# Fitting a minibinder to a Brassica carinata chromo domain-containing protein

A surface that mixes exposed hydrocarbon with charged side chains poses an awkward problem: a binder must cover the nonpolar parts while leaving the charges with either water or a partner. This site, on a chromo domain-containing protein from Brassica carinata, was such a surface, and the starting design was an 88-residue minibinder.

Target sequence: MTLSVLDCDLMTEIKRYYAEDVQVMEIIDELKKKPDSKKHFTWRQDTLRRKSKLVVPAVVTLKNKILEWLHGSSSSGHSGREATHQRVKSLFYWKRMILSDILLKQPEKILERKMVKRQGRAATQVLVKWVDQREEEAIWEFLFDLQKKYPSFEP

Starting binder: SPVVFASKESTRKVVEVFKEVVEKGGLSDEERKYVERYIKLMKNNLGLMGIRLVIKMLKDVLIIVSRLNSKNREMLMRKIREGIKELQ

Computed backbone of the complex, before any changes:
């Protein structure tokens, strides 16, 4: 399902902001060379989708425009925060505004720990809160890998 | 605010700076691949990259260079900062 015709300007804005996101541009480049090169992504009619959802580049200005559009579509204040959240999840694949590589991210703190198997051996995974990212964006990392990349960080 | 594209010439200058980082920076394999990924993307999209993105890429590489133990560190940092200033 495409977004409604009433929001052609929003679709145009999303497409223009592809030029502001490294990961999005890389995905598009690979799909132009080989259409099945990126699992779950499609490039069609100058539009990037993941699992049928519109990929939104990680740009704060664009994120705010989309949220305003969704809130305005629910005008008169009849829709609650949860209804807006469900519409966002159903239509868009959000990319966060993050540095694109672990070399550029800085760990802030450990939220959780668990023991798992890694190649048949016990290993510790940690849920890492990253500087400048929300707690719901935390990522599980193997502690060994984290300490190699960030030797000064005290988990 | 609307997307403003960096010119082909401005982007090519940044590519040359990043090539110099790869050539003279004494980068680790991981750092080199990171910068080479940016070089490839810029060369494939001359004139099609937003100025803000190119500035962000320059800032990302500045962070990498700032952490180097290399005699060329300060010279490379200066070239990157000049690139940022030219685009702002």

All structures and effects on binding described here were computed, and none was tested experimentally.

In the starting model, binder Val3 and Phe5 lay against the target's Arg16–Glu20 stretch. Binder helices 2 and 3 and the loop between them covered target Val22 and Met25, while binder Arg37 and Arg52 formed salt bridges with target Glu26 and Glu20, respectively. Each round was compared with the reference, the best design up to that point. All substitutions were in the binder.

## Round 1: Met49→Gly

Met49, in the loop between helices 2 and 3, rested on target Met25. Removing its side chain left the ranking essentially unchanged, and the reference stayed. Gly49 only grazed target Ala19 and Met25, and binder Asn45 lost its hydrogen bond to target Asp29. The methionine apparently contributed little net benefit.

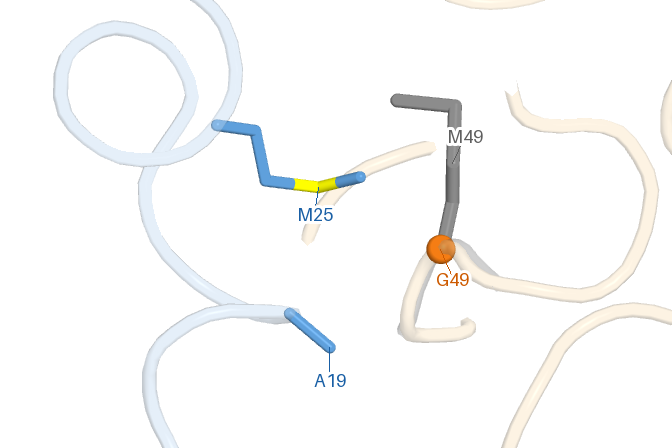
Met49→Gly near target Ala19 and Met25, with the old binder laid onto the new pose; in the close-ups, old side chains are gray, new ones orange and target residues blue. Each close-up shows one of several predicted models, with close polar atoms joined by dashes; a bond that most other predictions lack is treated as absent in the text.

## Round 2: Glu30→Asp + Tyr34→Arg + Leu41→Arg

Of these helix 2 residues, only Leu41 made consistent contact, against target Val22, Met25 and Glu26. The variant ranked far lower and was dropped. It could not be placed reliably on the target. Forcing a charged arginine onto valine and methionine was a plausible cause, but the three substitutions were not separated.

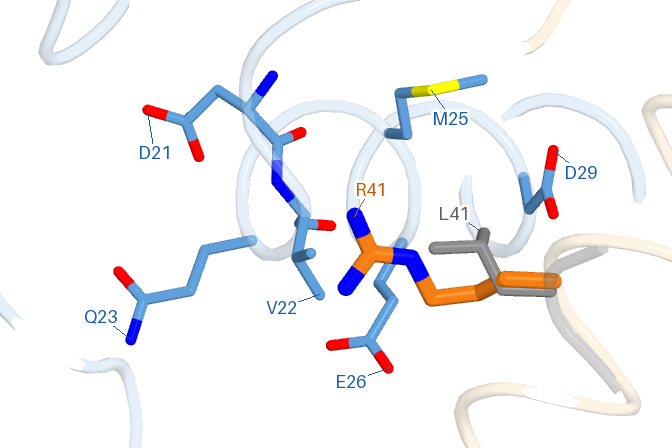
Leu41→Arg, laid onto the earlier design's pose, near target Val22, Met25, Glu26 and Asp29.

## Round 3: Tyr34→Ala

Tyr34, on helix 2, had no persistent partner on the target. The calculation was indifferent to its replacement, so the reference stood. Ala34 made no lasting contact either, suggesting that the ring was dispensable in this pose.

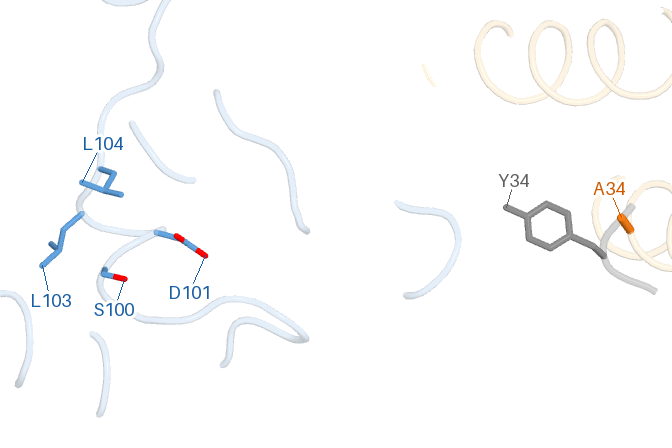
Tyr34→Ala with target Ser100, Asp101, Leu103 and Leu104.

## Round 4: Asp60→Asn

Asp60 sat on helix 3 without regularly touching the target. The substitution was a predicted gain, and the variant became the reference. Asn60 just brushed target Leu104, too little contact to explain the result. A neutral amide may simply have been easier than a carboxylate to bring near a leucine-rich loop.

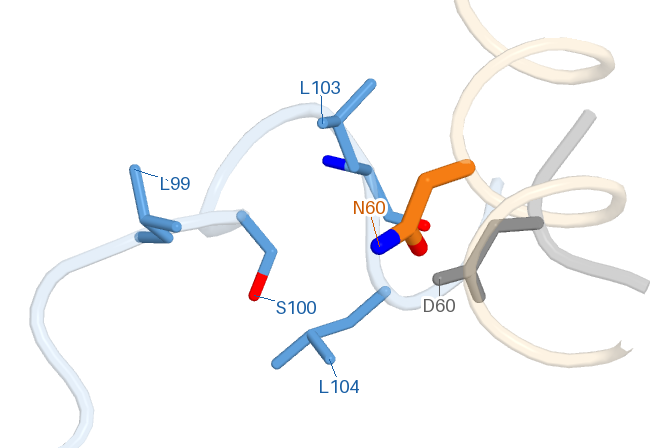
Asp60→Asn with target Leu99, Ser100, Leu103 and Leu104.

## Round 5: Val3→Ser + Arg52→Tyr + Lys56→Phe

Val3, in the N-terminal loop, lay against target Arg16, Tyr17 and Glu20. On helix 3, Arg52 paired with Glu20, while Lys56 had no regular contact. This combination was strongly disfavored by the calculation and was discarded. No dependable binding mode emerged. Losing both nonpolar cover and a complementary charge around Glu20 could account for that, though no single substitution could be blamed.

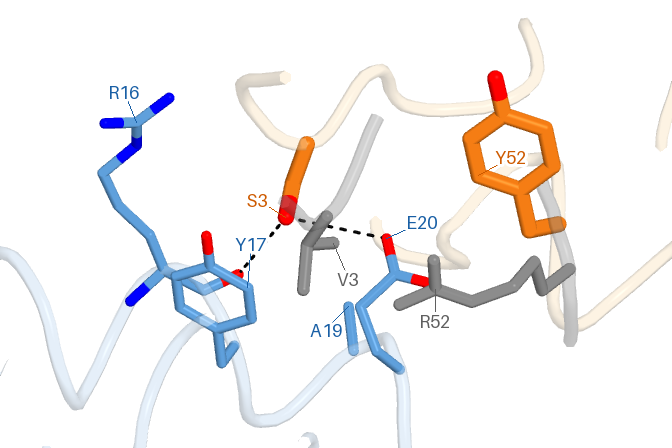
Val3→Ser and Arg52→Tyr with target Arg16, Tyr17, Ala19 and Glu20.

## Round 6: Asn45→Asp

Asn45, just after helix 2, touched target Met25 and hydrogen-bonded to Asp29. The aspartate variant was a much poorer predicted binder and was set aside. Its position on the target became uncertain. The likely reason was that a hydrogen-bond donor had become a negative charge facing another carboxylate. Repulsion probably mattered more than the missing bond, which had disappeared in round 1 without penalty.

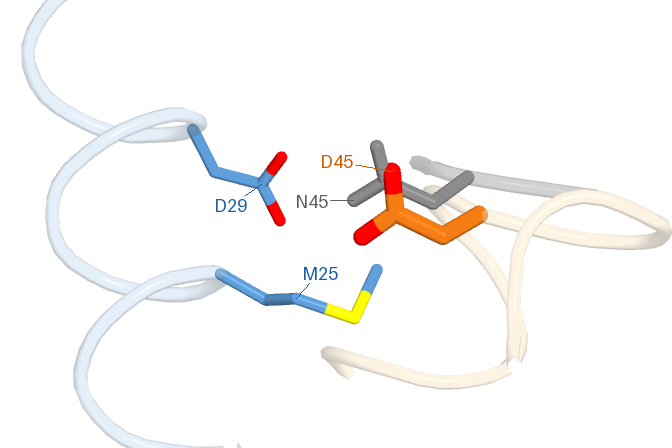
Asn45→Asp with target Met25 and Asp29.

## Round 7: Asn44→Arg + Met49→Trp + Val61→Ile

Asn44, at the end of helix 2, skimmed target Asp29 and Lys33. Met49 rested on target Met25, and Val61 on helix 3 had no stable contact. Together the substitutions ranked higher, and all three were carried forward.

The binder shifted. Arg44 formed a salt bridge with Asp29, despite lying near the like charge of Lys33. Trp49 spanned target Val22 and Met25, while Ile61 remained unengaged. Binder Leu41 traded Val22 for Asp29, and binder Lys40 lost both a salt bridge to target Glu30 and its proximity to Lys33. The new charge pair and broader nonpolar cover may both have helped, but neither was tested alone.

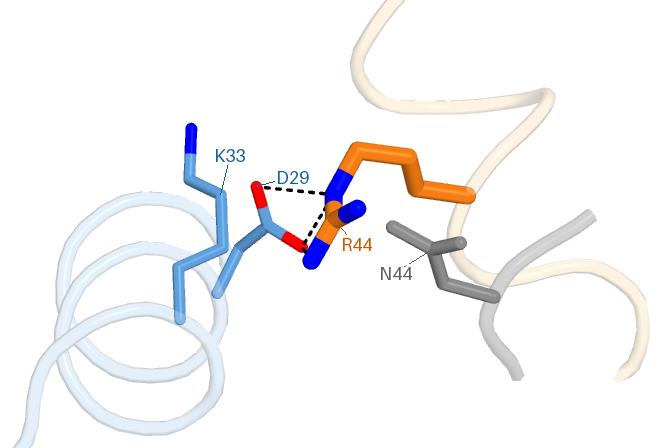
Asn44→Arg with target Asp29 and Lys33.

## Round 8: Arg37→Trp

Arg37, on helix 2, formed a salt bridge with target Glu26. Tryptophan here was computed to be unfavorable, so arginine stayed. In a shifted pose, Trp37 lay against target Val22 and Glu26 and hydrogen-bonded to the glutamate. A neutral donor and extra surface apparently did not make up for the charge pair.

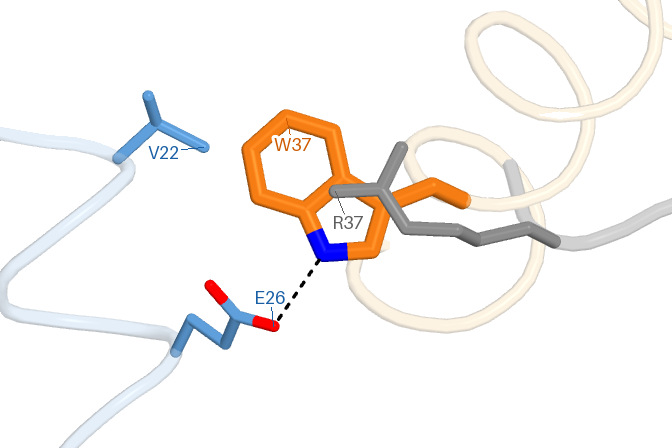
Arg37→Trp with target Val22 and Glu26.

## Round 9: Leu53→Gln

Leu53, on helix 3, lay along target Ala19, Glu20, Asp21 and Val22. The variant ranked about level with the reference, which was retained. Gln53 kept only the Glu20 contact. Much of this patch was polar, which may explain why giving up the leucine cost so little.

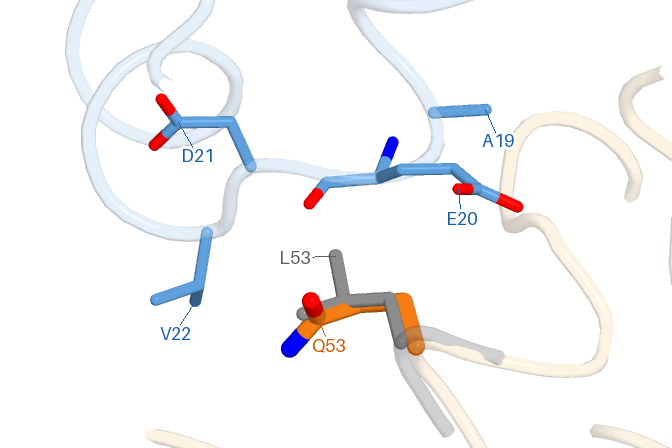
Leu53→Gln with target Ala19, Glu20, Asp21 and Val22.

## Round 10: Val3→Trp + Ile63→Thr + Arg67→Met

Val3 nestled against target Arg16, Tyr17 and Glu20, with its backbone hydrogen-bonded to Arg16. Ile63 and Arg67, on helix 3, had no consistent partners. The result was a large predicted loss, and none of the substitutions was kept. The complex could not be modeled with confidence. Tryptophan may have been too bulky for the valine's niche, although the helix 3 changes could also have been responsible.

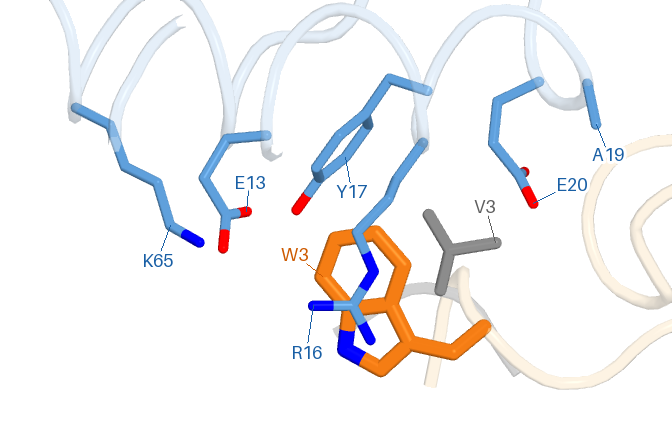
Val3→Trp near target Arg16, Tyr17, Ala19 and Glu20.

## Round 11: Ile64→Ser

Ile64, on helix 3, made no sustained contact with the target. Serine gave a far better predicted binder, which became the reference.

Ser64 hydrogen-bonded to target Gln106, and the pose shifted. On helix 2, binder Glu31 now met target Ile102 and Pro151, and binder Tyr38 hydrogen-bonded to target Asp101. Replacing a branched hydrocarbon with a small polar side chain probably let the binder settle against this second target region, so the benefit seemed to extend well beyond the serine's own bond.

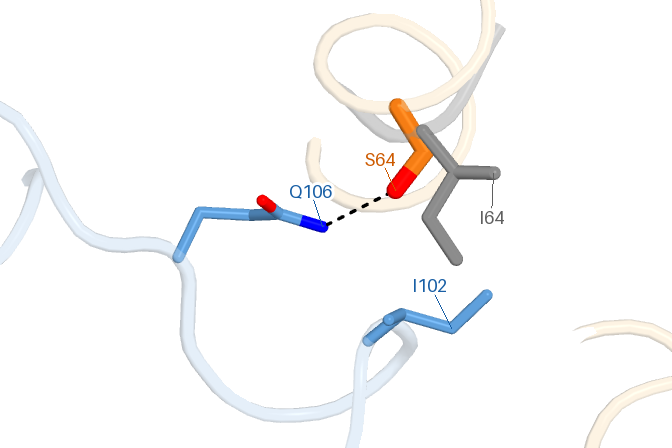
Ile64→Ser with target Ile102 and Gln106, the old binder laid onto the new pose.

## Round 12: Leu48→Glu

Leu48, in the loop after helix 2, lightly touched target Ala19, Met25 and Lys32. The calculation strongly disfavored glutamate, and the reference was unchanged. The variant had no well-defined placement on the target. The leucine's marginal contacts did not explain so large an effect; in this sequence, the substitution may have unsettled the binder's own loop.

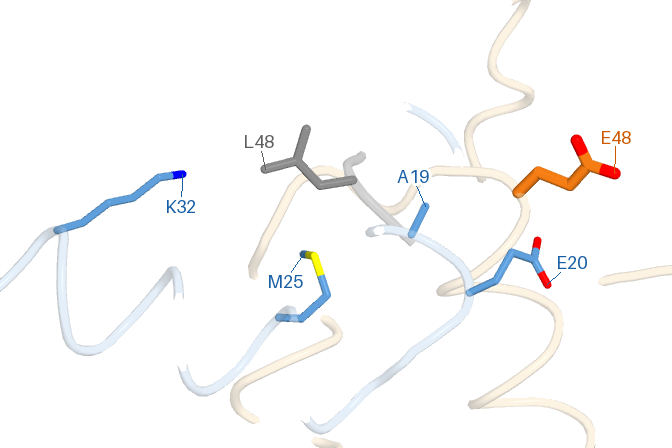
Leu48→Glu, laid onto the earlier design's pose, near target Ala19, Glu20, Met25 and Lys32.

## Round 13: Arg52→Ser

Arg52 lay against target Glu20 and formed a salt bridge with it. Shortening it to serine ranked far lower, and arginine was retained. Ser52 scarcely reached Glu20. Farther away, binder Glu31 lost target Ile102 and binder Tyr38 lost target Asp101, although binder Tyr34 picked up Ile102. The long, positive side chain thus appeared to steady the whole interface, consistent with round 5.

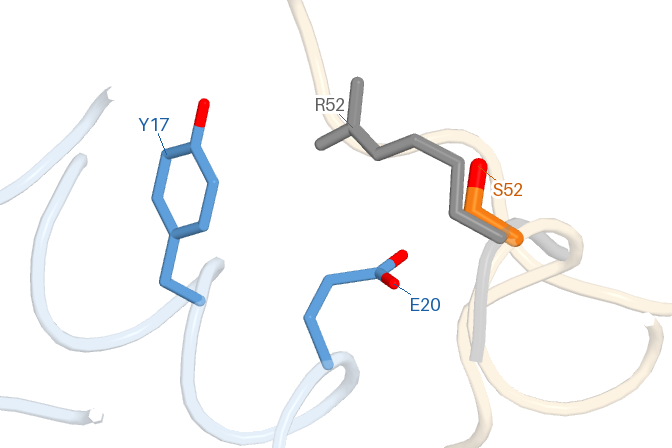
Arg52→Ser with target Tyr17 and Glu20.

## Round 14: Tyr34→Pro + Leu48→Glu + Ile51→Thr

By now Tyr34 rested on target Asp101. Leu48 still grazed target Ala19, Met25 and Lys32, and Ile51 on helix 3 skimmed Glu20. This combination was computed to be favorable and became the reference.

Glu48 formed a salt bridge with target Lys32, while Pro34 and Thr51 kept their predecessors' contacts. Binder Glu30 gained target Lys148, and binder Val35 gained Ile102 and Leu103. Because Glu48 alone had been a large predicted loss, its effect evidently depended on one or both companions. Proline might have reshaped helix 2, or threonine might have helped the loop accommodate glutamate.

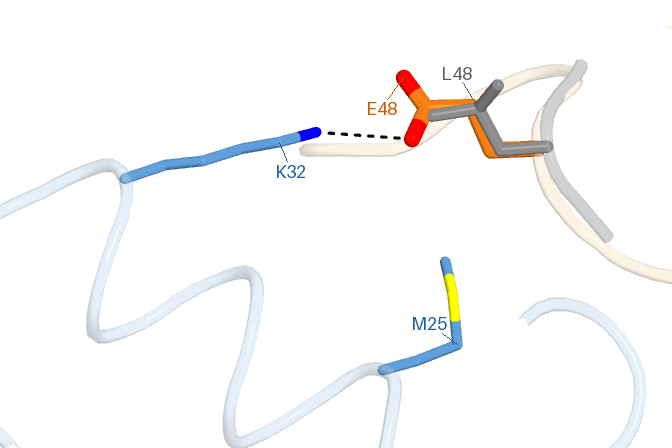
Leu48→Glu with target Met25 and Lys32.

## Round 15: Ser28→Asp

Ser28, in the loop before helix 2, made glancing contact with target Lys148 and Pro151. Aspartate brought a predicted loss and was not adopted. Asp28 lay against Pro151 without forming a salt bridge to Lys148, so it may have been partly shielded from water with no compensating partner.

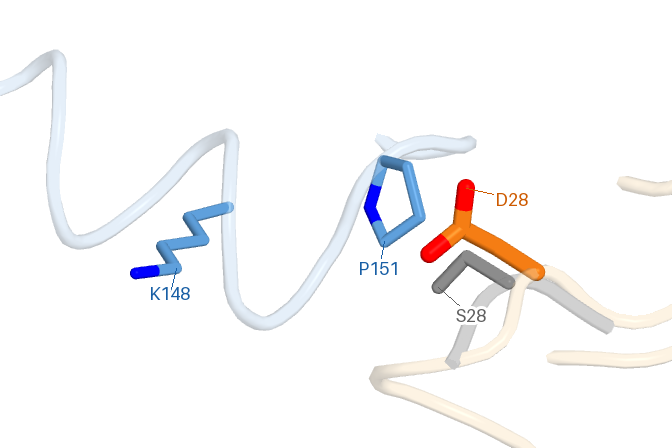
Ser28→Asp with target Lys148 and Pro151.

## The resulting design

The best design came from round 14 and carried Tyr34→Pro + Asn44→Arg + Leu48→Glu + Met49→Trp + Ile51→Thr + Asp60→Asn + Val61→Ile + Ile64→Ser. It ranked far higher than the start, with a confidently modeled interface.

Final binder: SPVVFASKESTRKVVEVFKEVVEKGGLSDEERKPVERYIKLMKRNLGEWGTRLVIKMLKNILISVSRLNSKNREMLMRKIREGIKELQ

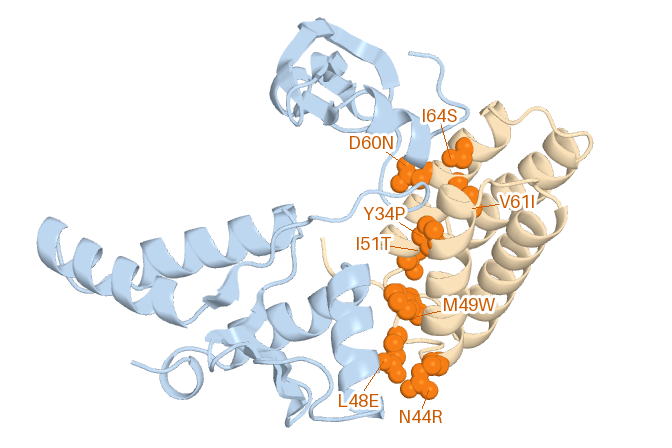
The final complex, with the target pale blue, the binder pale orange and side chains that differ from the start as orange spheres.

## What the target wants

On the target's Arg16–Lys33 face, the predictions favored nonpolar cover bordered by complementary charges. Binder Val3 and Phe5 covered the Arg16 end, while Leu41 and Trp49 covered Met25. Arginine suited binder positions 37 and 52, opposite target Glu26 and Glu20, although Arg52 kept only packing contact in the final model. Target Asp29 was met by binder Arg44 and the neutral donor Asn45. Positions 49 and 53 were forgiving, tolerating glycine and glutamine, respectively.

At the target's Asp101–Pro107 loop, the predictions favored a neutral amide at binder position 60 and a small polar residue at 64. In the final model, Asn60 hydrogen-bonded to the backbone of target Leu103 and Leu104, Ser64 and Arg67 to Gln106, and Tyr38 to Asp101. Binder Phe18, Val35, Met57 and Ile61 gathered around target Leu103, and binder Glu30 paired with target Lys148.

The calculations argued against aspartate at binder positions 28, 45 and 60, bulky isoleucine at 64, and giving up Arg37 or Arg52. Replacing Val3 or Leu41 looked risky, though each was changed only in combination. Glutamate at 48 was favored only alongside Pro34 and Thr51, so the predictions supported keeping those three together.